Q: How does a small protein grip a site made largely of beta strands, where backbone groups need hydrogen-bond partners and hydrophobic side chains lie among charged ones? The target is a serine/threonine protein kinase from Archangiaceae, possibly just one domain of it, and the binder is a 76-residue minibinder.

Target: MAIETESGVTLPFERFWDWILDHTNCLLSVGTEESWLYDAEALHWVLFSEDNGTPVVQLIMGKRLVGEMVLDTTDLMHVQVLADPENVDRGYFLFKVLGGTKSAPRVRYTFQLTHGLENMPTQHVAGLKH

Starting binder: NVDPYGNYPGVEFREGVPVEEIRREEDYVVRRFPRSRALFAIDVAGNVTIEIVSTEAMLEDRIRRHEERRRRELAQ

Folding the sequences together gives this model.
Amino acid sequence: MAIETESGVTLPFERFWDWILDHTNCLLSVGTEESWLYDAEALHWVLFSEDNGTPVVQLIMGKRLVGEMVLDTTDLMHVQVLADPENVDRGYFLFKVLGGTKSAPRVRYTFQLTHGLENMPTQHVAGLKH
Amino acid sequence: NVDPYGNYPGVEFREGVPVEEIRREEDYVVRRFPRSRALFAIDVAGNVTIEIVSTEAMLEDRIRRHEERRRRELAQ
């Protein structure tokens, strides 16, 4: 099934972060241009904000921290949601965290999930569209 | 020595991108990709943890935290 989000759904990073804290079971990977954390057997995601507001993504094996990604949110514009073009038959989605400027946007982080913006309040999502 | 292209469960690095070693200590190594700031610290005692940070300020904070943890462990 083609996902209607080919036209693009966008939302503020803070809204996305609040949503994903309740959807970590659907997270497959998170990464930058050069490094990724990815789900695998025996690993569990732990996502949280530090006291200073810094978002942190961790992978845990049992009680041991295996890896973590500390997100820099200082230049973020918004999050763009689209069906994962490399995995259309699996129904995966990419949540691209964009930074930079409107004339030179750059993807800072990409989150890959097994589904899109389920249970997101429709009015808030529609209000973020351009 | 940590190979940034090694097989770490749950962590993957892009192949073929040169990685610069910035710092080497007895119990950790810091490496950086030239165009993005994927920096990491490694516990050489066989318990490898990979930390990916995007800024120098984040890196220094993570190194400080690691060194504090090490000091607490040695005090026990």

A: It has to match backbone geometry, shape and charge together. All the structures and binding effects discussed here are computed predictions, not measurements. Each mutant is compared with the parent sequence, meaning the best design up to that point.

Q: Take F13K/V48M/I52W. Binder F13 rests on target S35, and the V48 backbone hydrogen-bonds to target R64. Binder I52 touches target S35 and M69 and pairs with the backbone of E68 and V70.

A: This mutant scores far below the parent sequence, with no reliable bound arrangement. New charge at 13 or bulk at 52 may disturb the contacting strands, but the swaps cannot be separated.

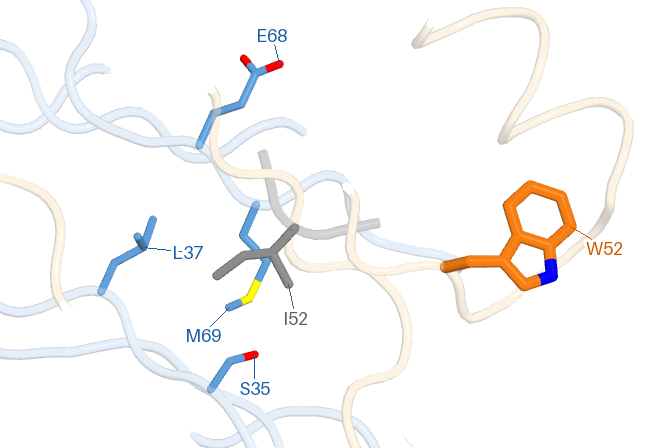
I52W is overlaid on the earlier pose near target S35, L37, E68 and M69, with the old side chain gray, the new one orange and target residues blue. These views use one predicted model apiece and draw its polar contacts as dashes; a bond that most other predictions lack is treated as absent in the text.

Q: What about V11I/I52R/T55K? Besides changing I52, it alters V11, which lies against target L37, and loop residue T55, against target D72.

A: Predicted affinity decreases sharply, and the binder's placement is uncertain. Arginine may be a poor neighbor for hydrophobic target M69, though the other swaps could contribute.

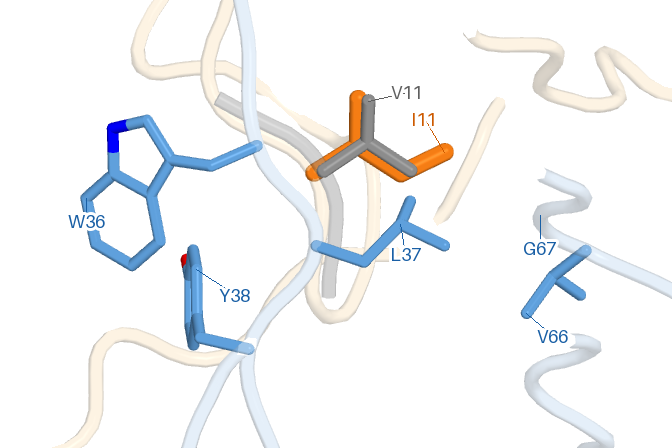
V11I is shown beside target W36, L37, Y38, V66 and G67.

Q: In F13R/A38Q/M58D, F13 changes along with A38, which has no steady target contact, and helix residue M58, which meets target V70, L71 and D72.

A: It scores far below the parent sequence and has no dependable pose. Charged residues are plausibly costly to bury where hydrophobic ones made contact.

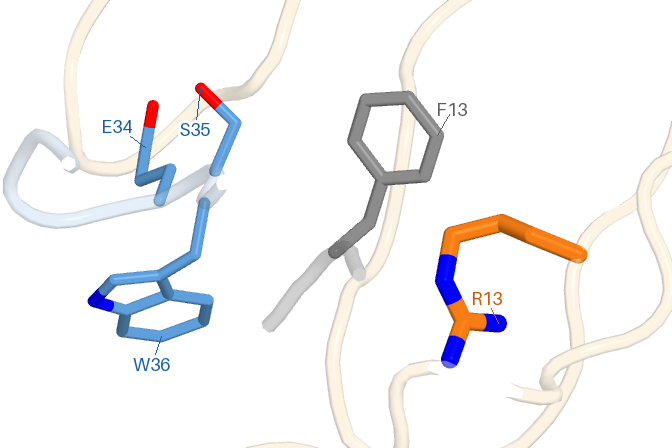
F13R is overlaid on the earlier pose near target E34, S35 and W36.

Q: And R14K alone? This loop arginine lies against target E34, and their backbones hydrogen-bond.

A: The decrease in predicted affinity is large. Lysine keeps those contacts, but binder V11 loses target L37 and binder T49 loses target L65. Arginine's broader guanidinium group may help seat the binder, though the local contacts do not show how.

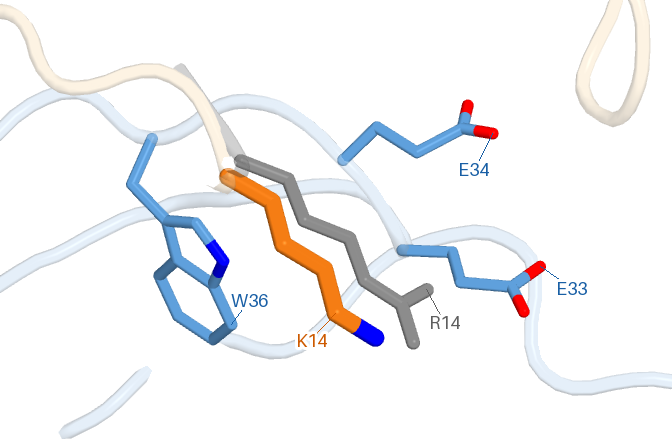
R14K appears with target E33, E34 and W36.

Q: How does V11W/F13N/M58N fare? The old residues touch target L37, S35 and the V70 to D72 stretch, respectively.

A: It scores far below the parent sequence, and no convincing complex emerges. Tryptophan could crowd the strand, while the asparagines remove hydrophobic surface.

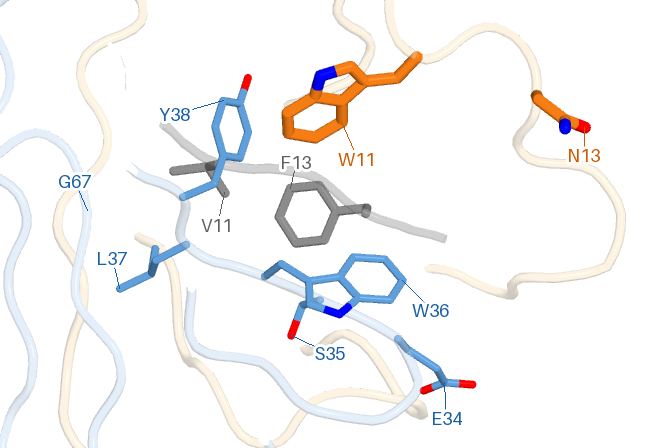
V11W and F13N are overlaid on the earlier pose near target E34 through Y38 and G67.

Q: F13Y adds a hydroxyl to the ring resting on target S35. What follows?

A: Predicted affinity decreases steeply, leaving no trustworthy pose. This swap isolates position 13 and suggests that its surroundings lack room, or a hydrogen-bond partner, for a polar tip.

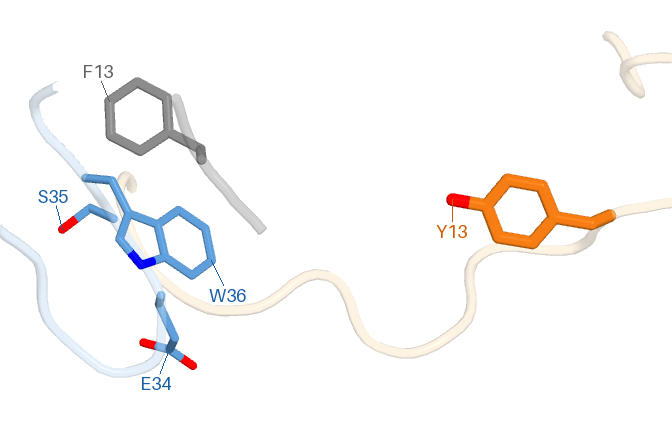
F13Y is overlaid on the earlier pose beside target E34, S35 and W36.

Q: Consider R14L/I50V/R65Q. Binder R14 contacts target E34, binder I50 pairs with the backbone of target V66 and E68, and helix residue R65 forms a salt bridge with target E50.

A: The mutant scores far below the parent sequence and cannot be placed reliably. Removing arginines beside acidic target residues is a plausible cause, although the smaller valine may matter too.

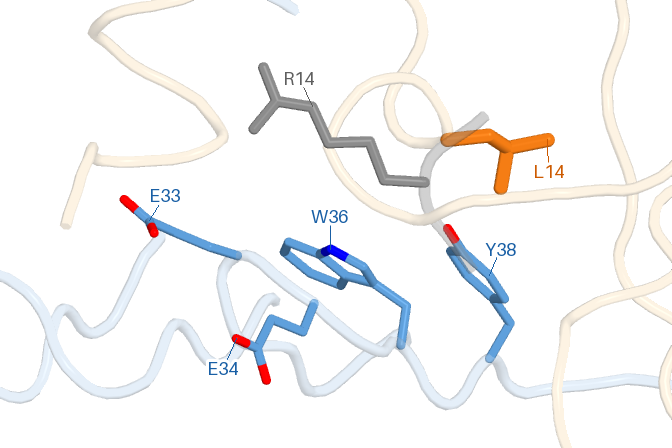
R14L is shown near target E33, E34, W36 and Y38.

Q: I52Y puts a ring on the strand paired with target E68 and V70, where isoleucine touches target S35 and M69. What happens?

A: There is a large decrease in predicted affinity. The binder shifts, and tyrosine only grazes target V70 and D72. Binder R69 reaches target L65, but V48 and T49 lose their hold on target R64 and L65. The ring may fit poorly in this sequence and displace the strand.

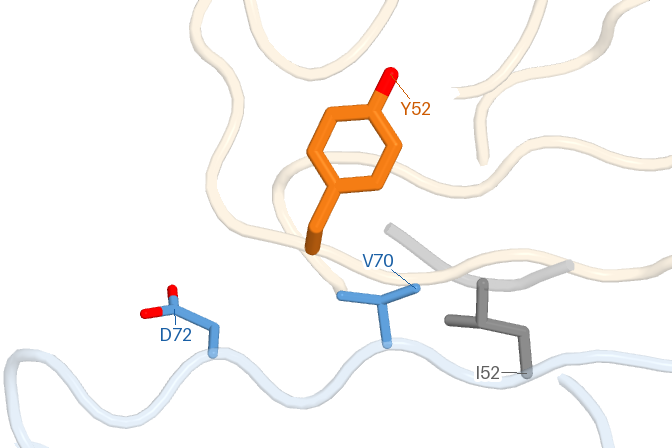
I52Y is shown near target V70 and D72, with the old binder overlaid on the new pose.

Q: What does E12Q do? This strand glutamate pairs with the backbone of target W36 and lies against the W36 and Y38 rings.

A: Predicted affinity decreases greatly, and the binding mode is unresolved. Glutamine is similar in size and could make the same backbone bond, so the contacts do not explain this.

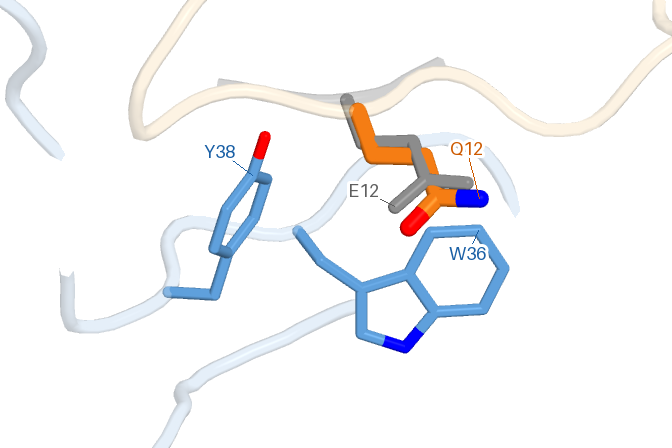
E12Q appears beside target W36 and Y38.

Q: E12R/E51N/E67R replaces three binder glutamates. E12 lies on those rings, E51 sits against the like-charged target E68, and E67, on the helix, has no steady target contact.

A: It scores above the parent sequence and takes its place, so all three swaps carry forward. R12 keeps the old contacts, and N51 meets target E68 without repulsion. Binder H66 gains a hydrogen bond to target E68, F33 reaches target S35, and S54 replaces T55 against target D72. Shedding negative charge probably suits this acidic surface, but no single swap can take the credit.

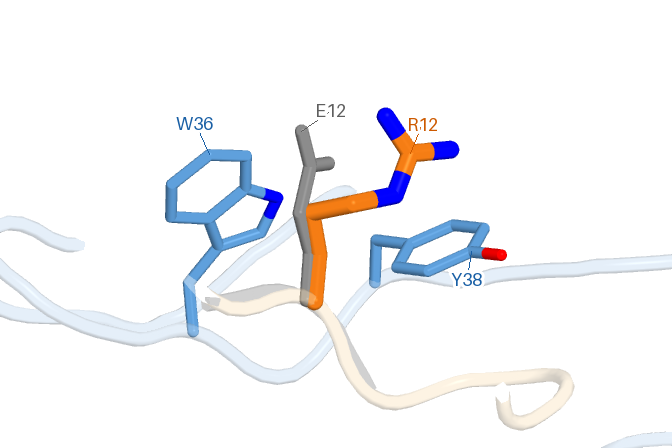
E12R is shown with target W36 and Y38.

Q: What of F33D? This strand phenylalanine now rests on target E34 and S35.

A: Predicted affinity decreases. Aspartate still touches target E34, but the two negative charges probably repel. Binder R12 loses its packing against target W36, V17 leaves target E34, and T49 loses its hydrogen bond to target L65.

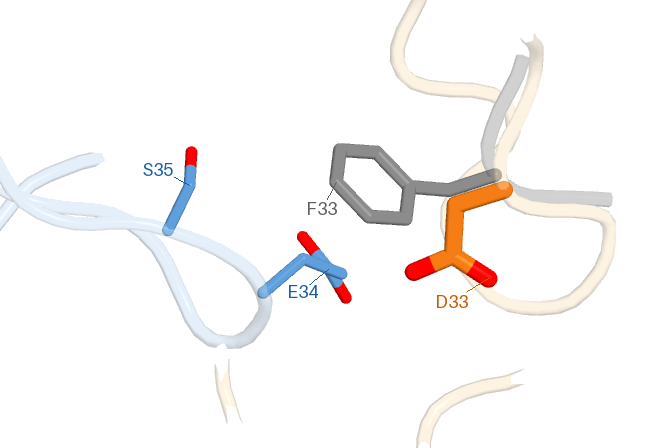
F33D is shown next to target E34 and S35.

Q: G10E/F33H/M58L changes F33 along with G10, which pairs with the backbone of target Y38, and M58, which touches target V70 and D72.

A: This one scores below the parent sequence. E10 keeps the backbone bond and adds contacts with target Y38, A40 and L43, but H33 touches only target E34 and L58 has no steady partner. Elsewhere some packing is gained, while binder S36 and T49 lose hydrogen bonds and V17 leaves target E34. The losses may outweigh the gains, though the responsible swap is unclear.

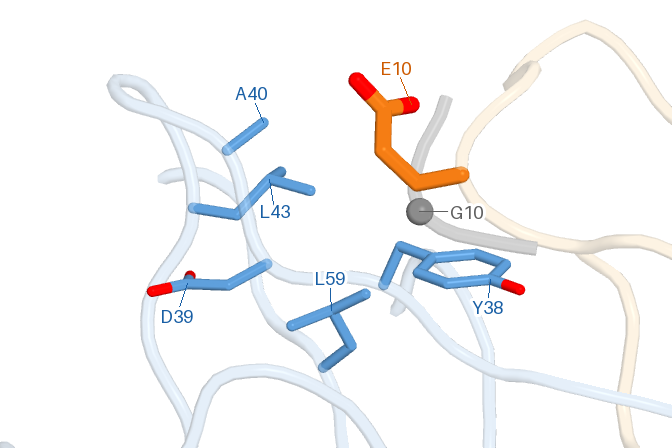
G10E appears among target Y38, D39, A40, L43 and L59.

Q: And E26D, which shortens a loop residue with no steady target contact?

A: Predicted affinity is essentially unchanged, and the swap is not kept. Aspartate also stays clear of the target, although binder M58 loses target D72. Keeping the same charge away from the interface probably changes little.

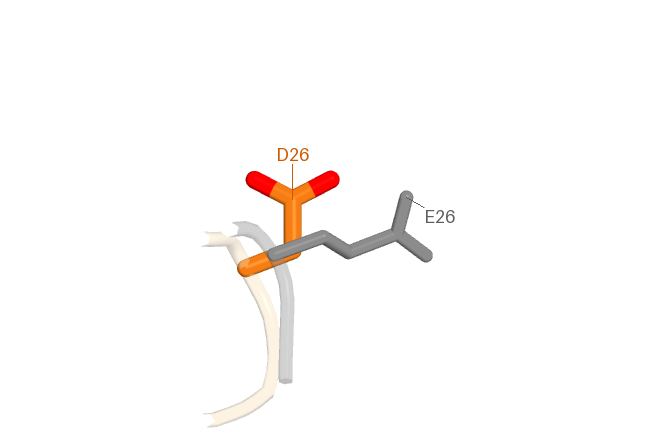
E26D is shown with no target residue near enough to draw.

Q: V11N makes a strand residue polar. In the current parent sequence, this valine only brushes target W36, L37, Y38, V66 and G67.

A: It scores about level with the parent sequence, so valine stays. N11 hydrogen-bonds to the backbone of target V66 and binder N47 to target R64, while N51 loses target E68. The new bonds may just offset the cost of burying an amide.

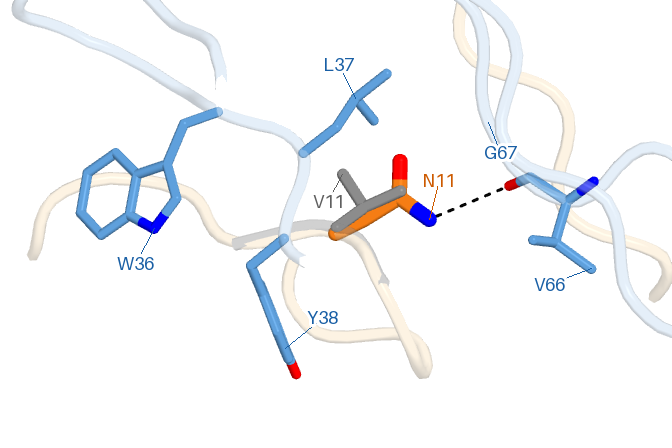
V11N is shown beside target W36, L37, Y38, V66 and G67.

Q: R12E restores the starting glutamate where arginine pairs with target W36 and lies on W36 and Y38. How does it compare?

A: Predicted affinity hardly moves, and R12 remains. Glutamate makes the same contacts. Binder T49 and R62 gain packing against target E68, while T49 and I52 lose hydrogen bonds to the target backbone. This suggests that the earlier gain owes more to E51N, E67R or both than to E12R.

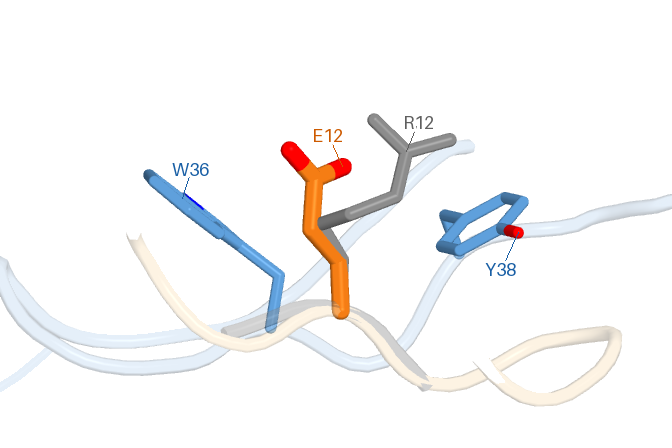
R12E appears with target W36 and Y38.

Q: Consider R12L/F13Y/R62H. R12 and F13 contact target S35, W36 and Y38, while helix residue R62 forms salt bridges with target E50 and E68 and touches V70.

A: The mutant falls far below the parent sequence, with no credible pose. F13Y alone has a similar effect on the starting design and may suffice here, though histidine is also unlikely to sustain those salt bridges.

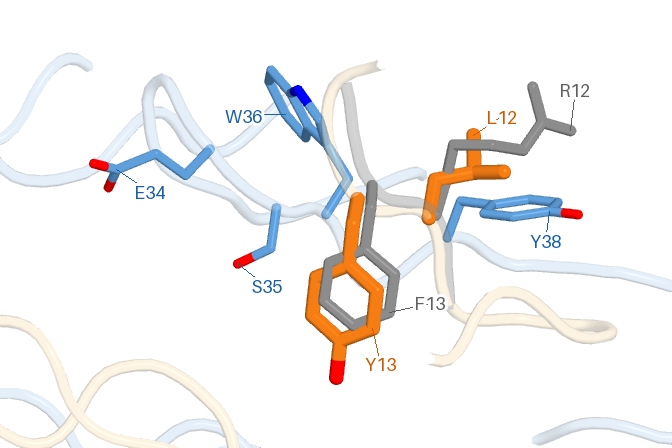
R12L and F13Y are shown near target E34, S35, W36 and Y38.

Q: What does I52Y do in the current parent sequence? Here isoleucine pairs with target E68 and V70 and rests on M69.

A: It scores about the same and is not adopted. Tyrosine merely skims target V70, and binder T49 and N51 lose target L65 and E68. However, binder H66 meets target L65, and R69 hydrogen-bonds to the backbone of target K63. These contacts may compensate, so the cost of this swap seems to depend on the surrounding sequence.

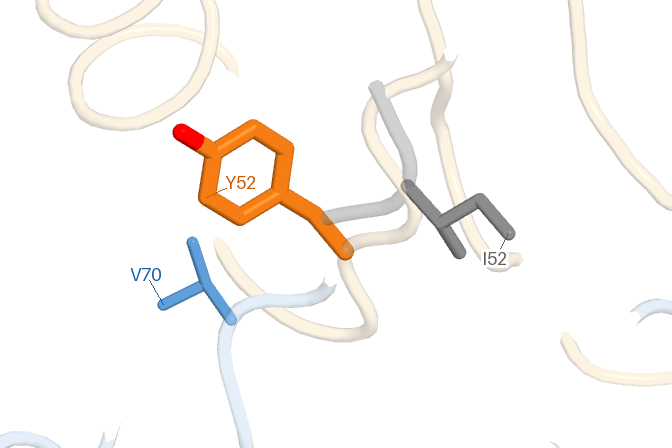
I52Y is shown near target V70, with the old binder overlaid on the new pose.

Q: And R31I? This strand arginine has no steady target contact.

A: Predicted affinity increases greatly, and the mutant becomes the parent sequence. Isoleucine has no steady target contact either. The backbone of binder R35 now hydrogen-bonds to target E34, and R35 lies against target R106 despite their like charges. Binder F33, S54 and R62 lose packing against target S35, D72 and V70, respectively. Beta-branched isoleucine may steady its strand and position the nearby loop, but the contacts give no direct explanation.

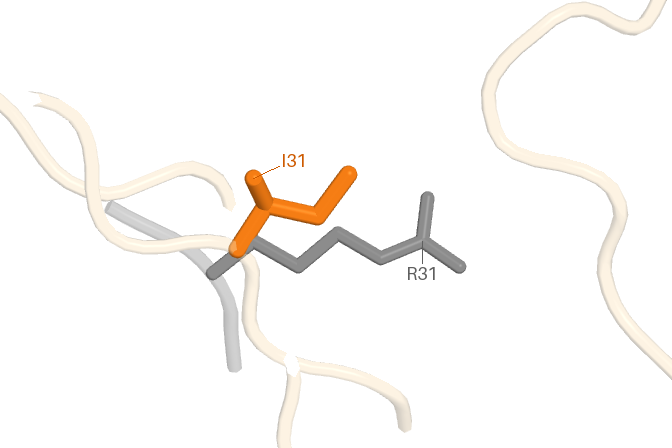
R31I is shown with no target residue near enough to draw.

Q: Which design comes out best overall?

A: The one carrying E12R/R31I/E51N/E67R. It scores far above the start, and its interface is predicted with confidence.

Final binder: NVDPYGNYPGVRFREGVPVEEIRREEDYVVIRFPRSRALFAIDVAGNVTINIVSTEAMLEDRIRRHRERRRRELAQ

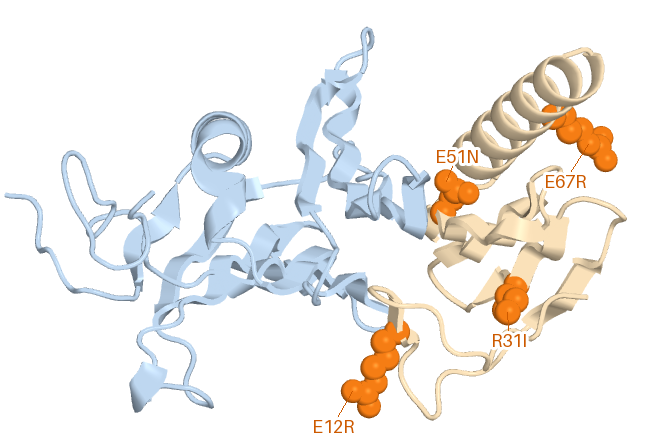
The whole final complex has the target in pale blue and the binder in pale orange, with side chains that differ from the start as orange spheres.

Q: So what does this target want from a binder?

A: The predictions favor backbone pairing along two stretches: binder G10, R12 and R14 with target Y38, W36 and E34, and binder I50 and I52 with target V66, E68 and V70. Single swaps support phenylalanine at 13, arginine at 14, and phenylalanine over aspartate at 33. The best model also keeps hydrophobic I52 and M58 against target M69 and V70, and salt bridges from R62 and R65 to target E50, although the helix positions are never changed alone. Position 11 accepts valine or asparagine, and 12 accepts arginine or glutamate.

They also favor isoleucine at 31, away from the target, and neutral N51 beside target E68 together with R67. They disfavor polar or charged side chains at 13, lysine at 14 and an acid facing target E34, along with glutamine at 12 or tyrosine at 52 in the starting sequence.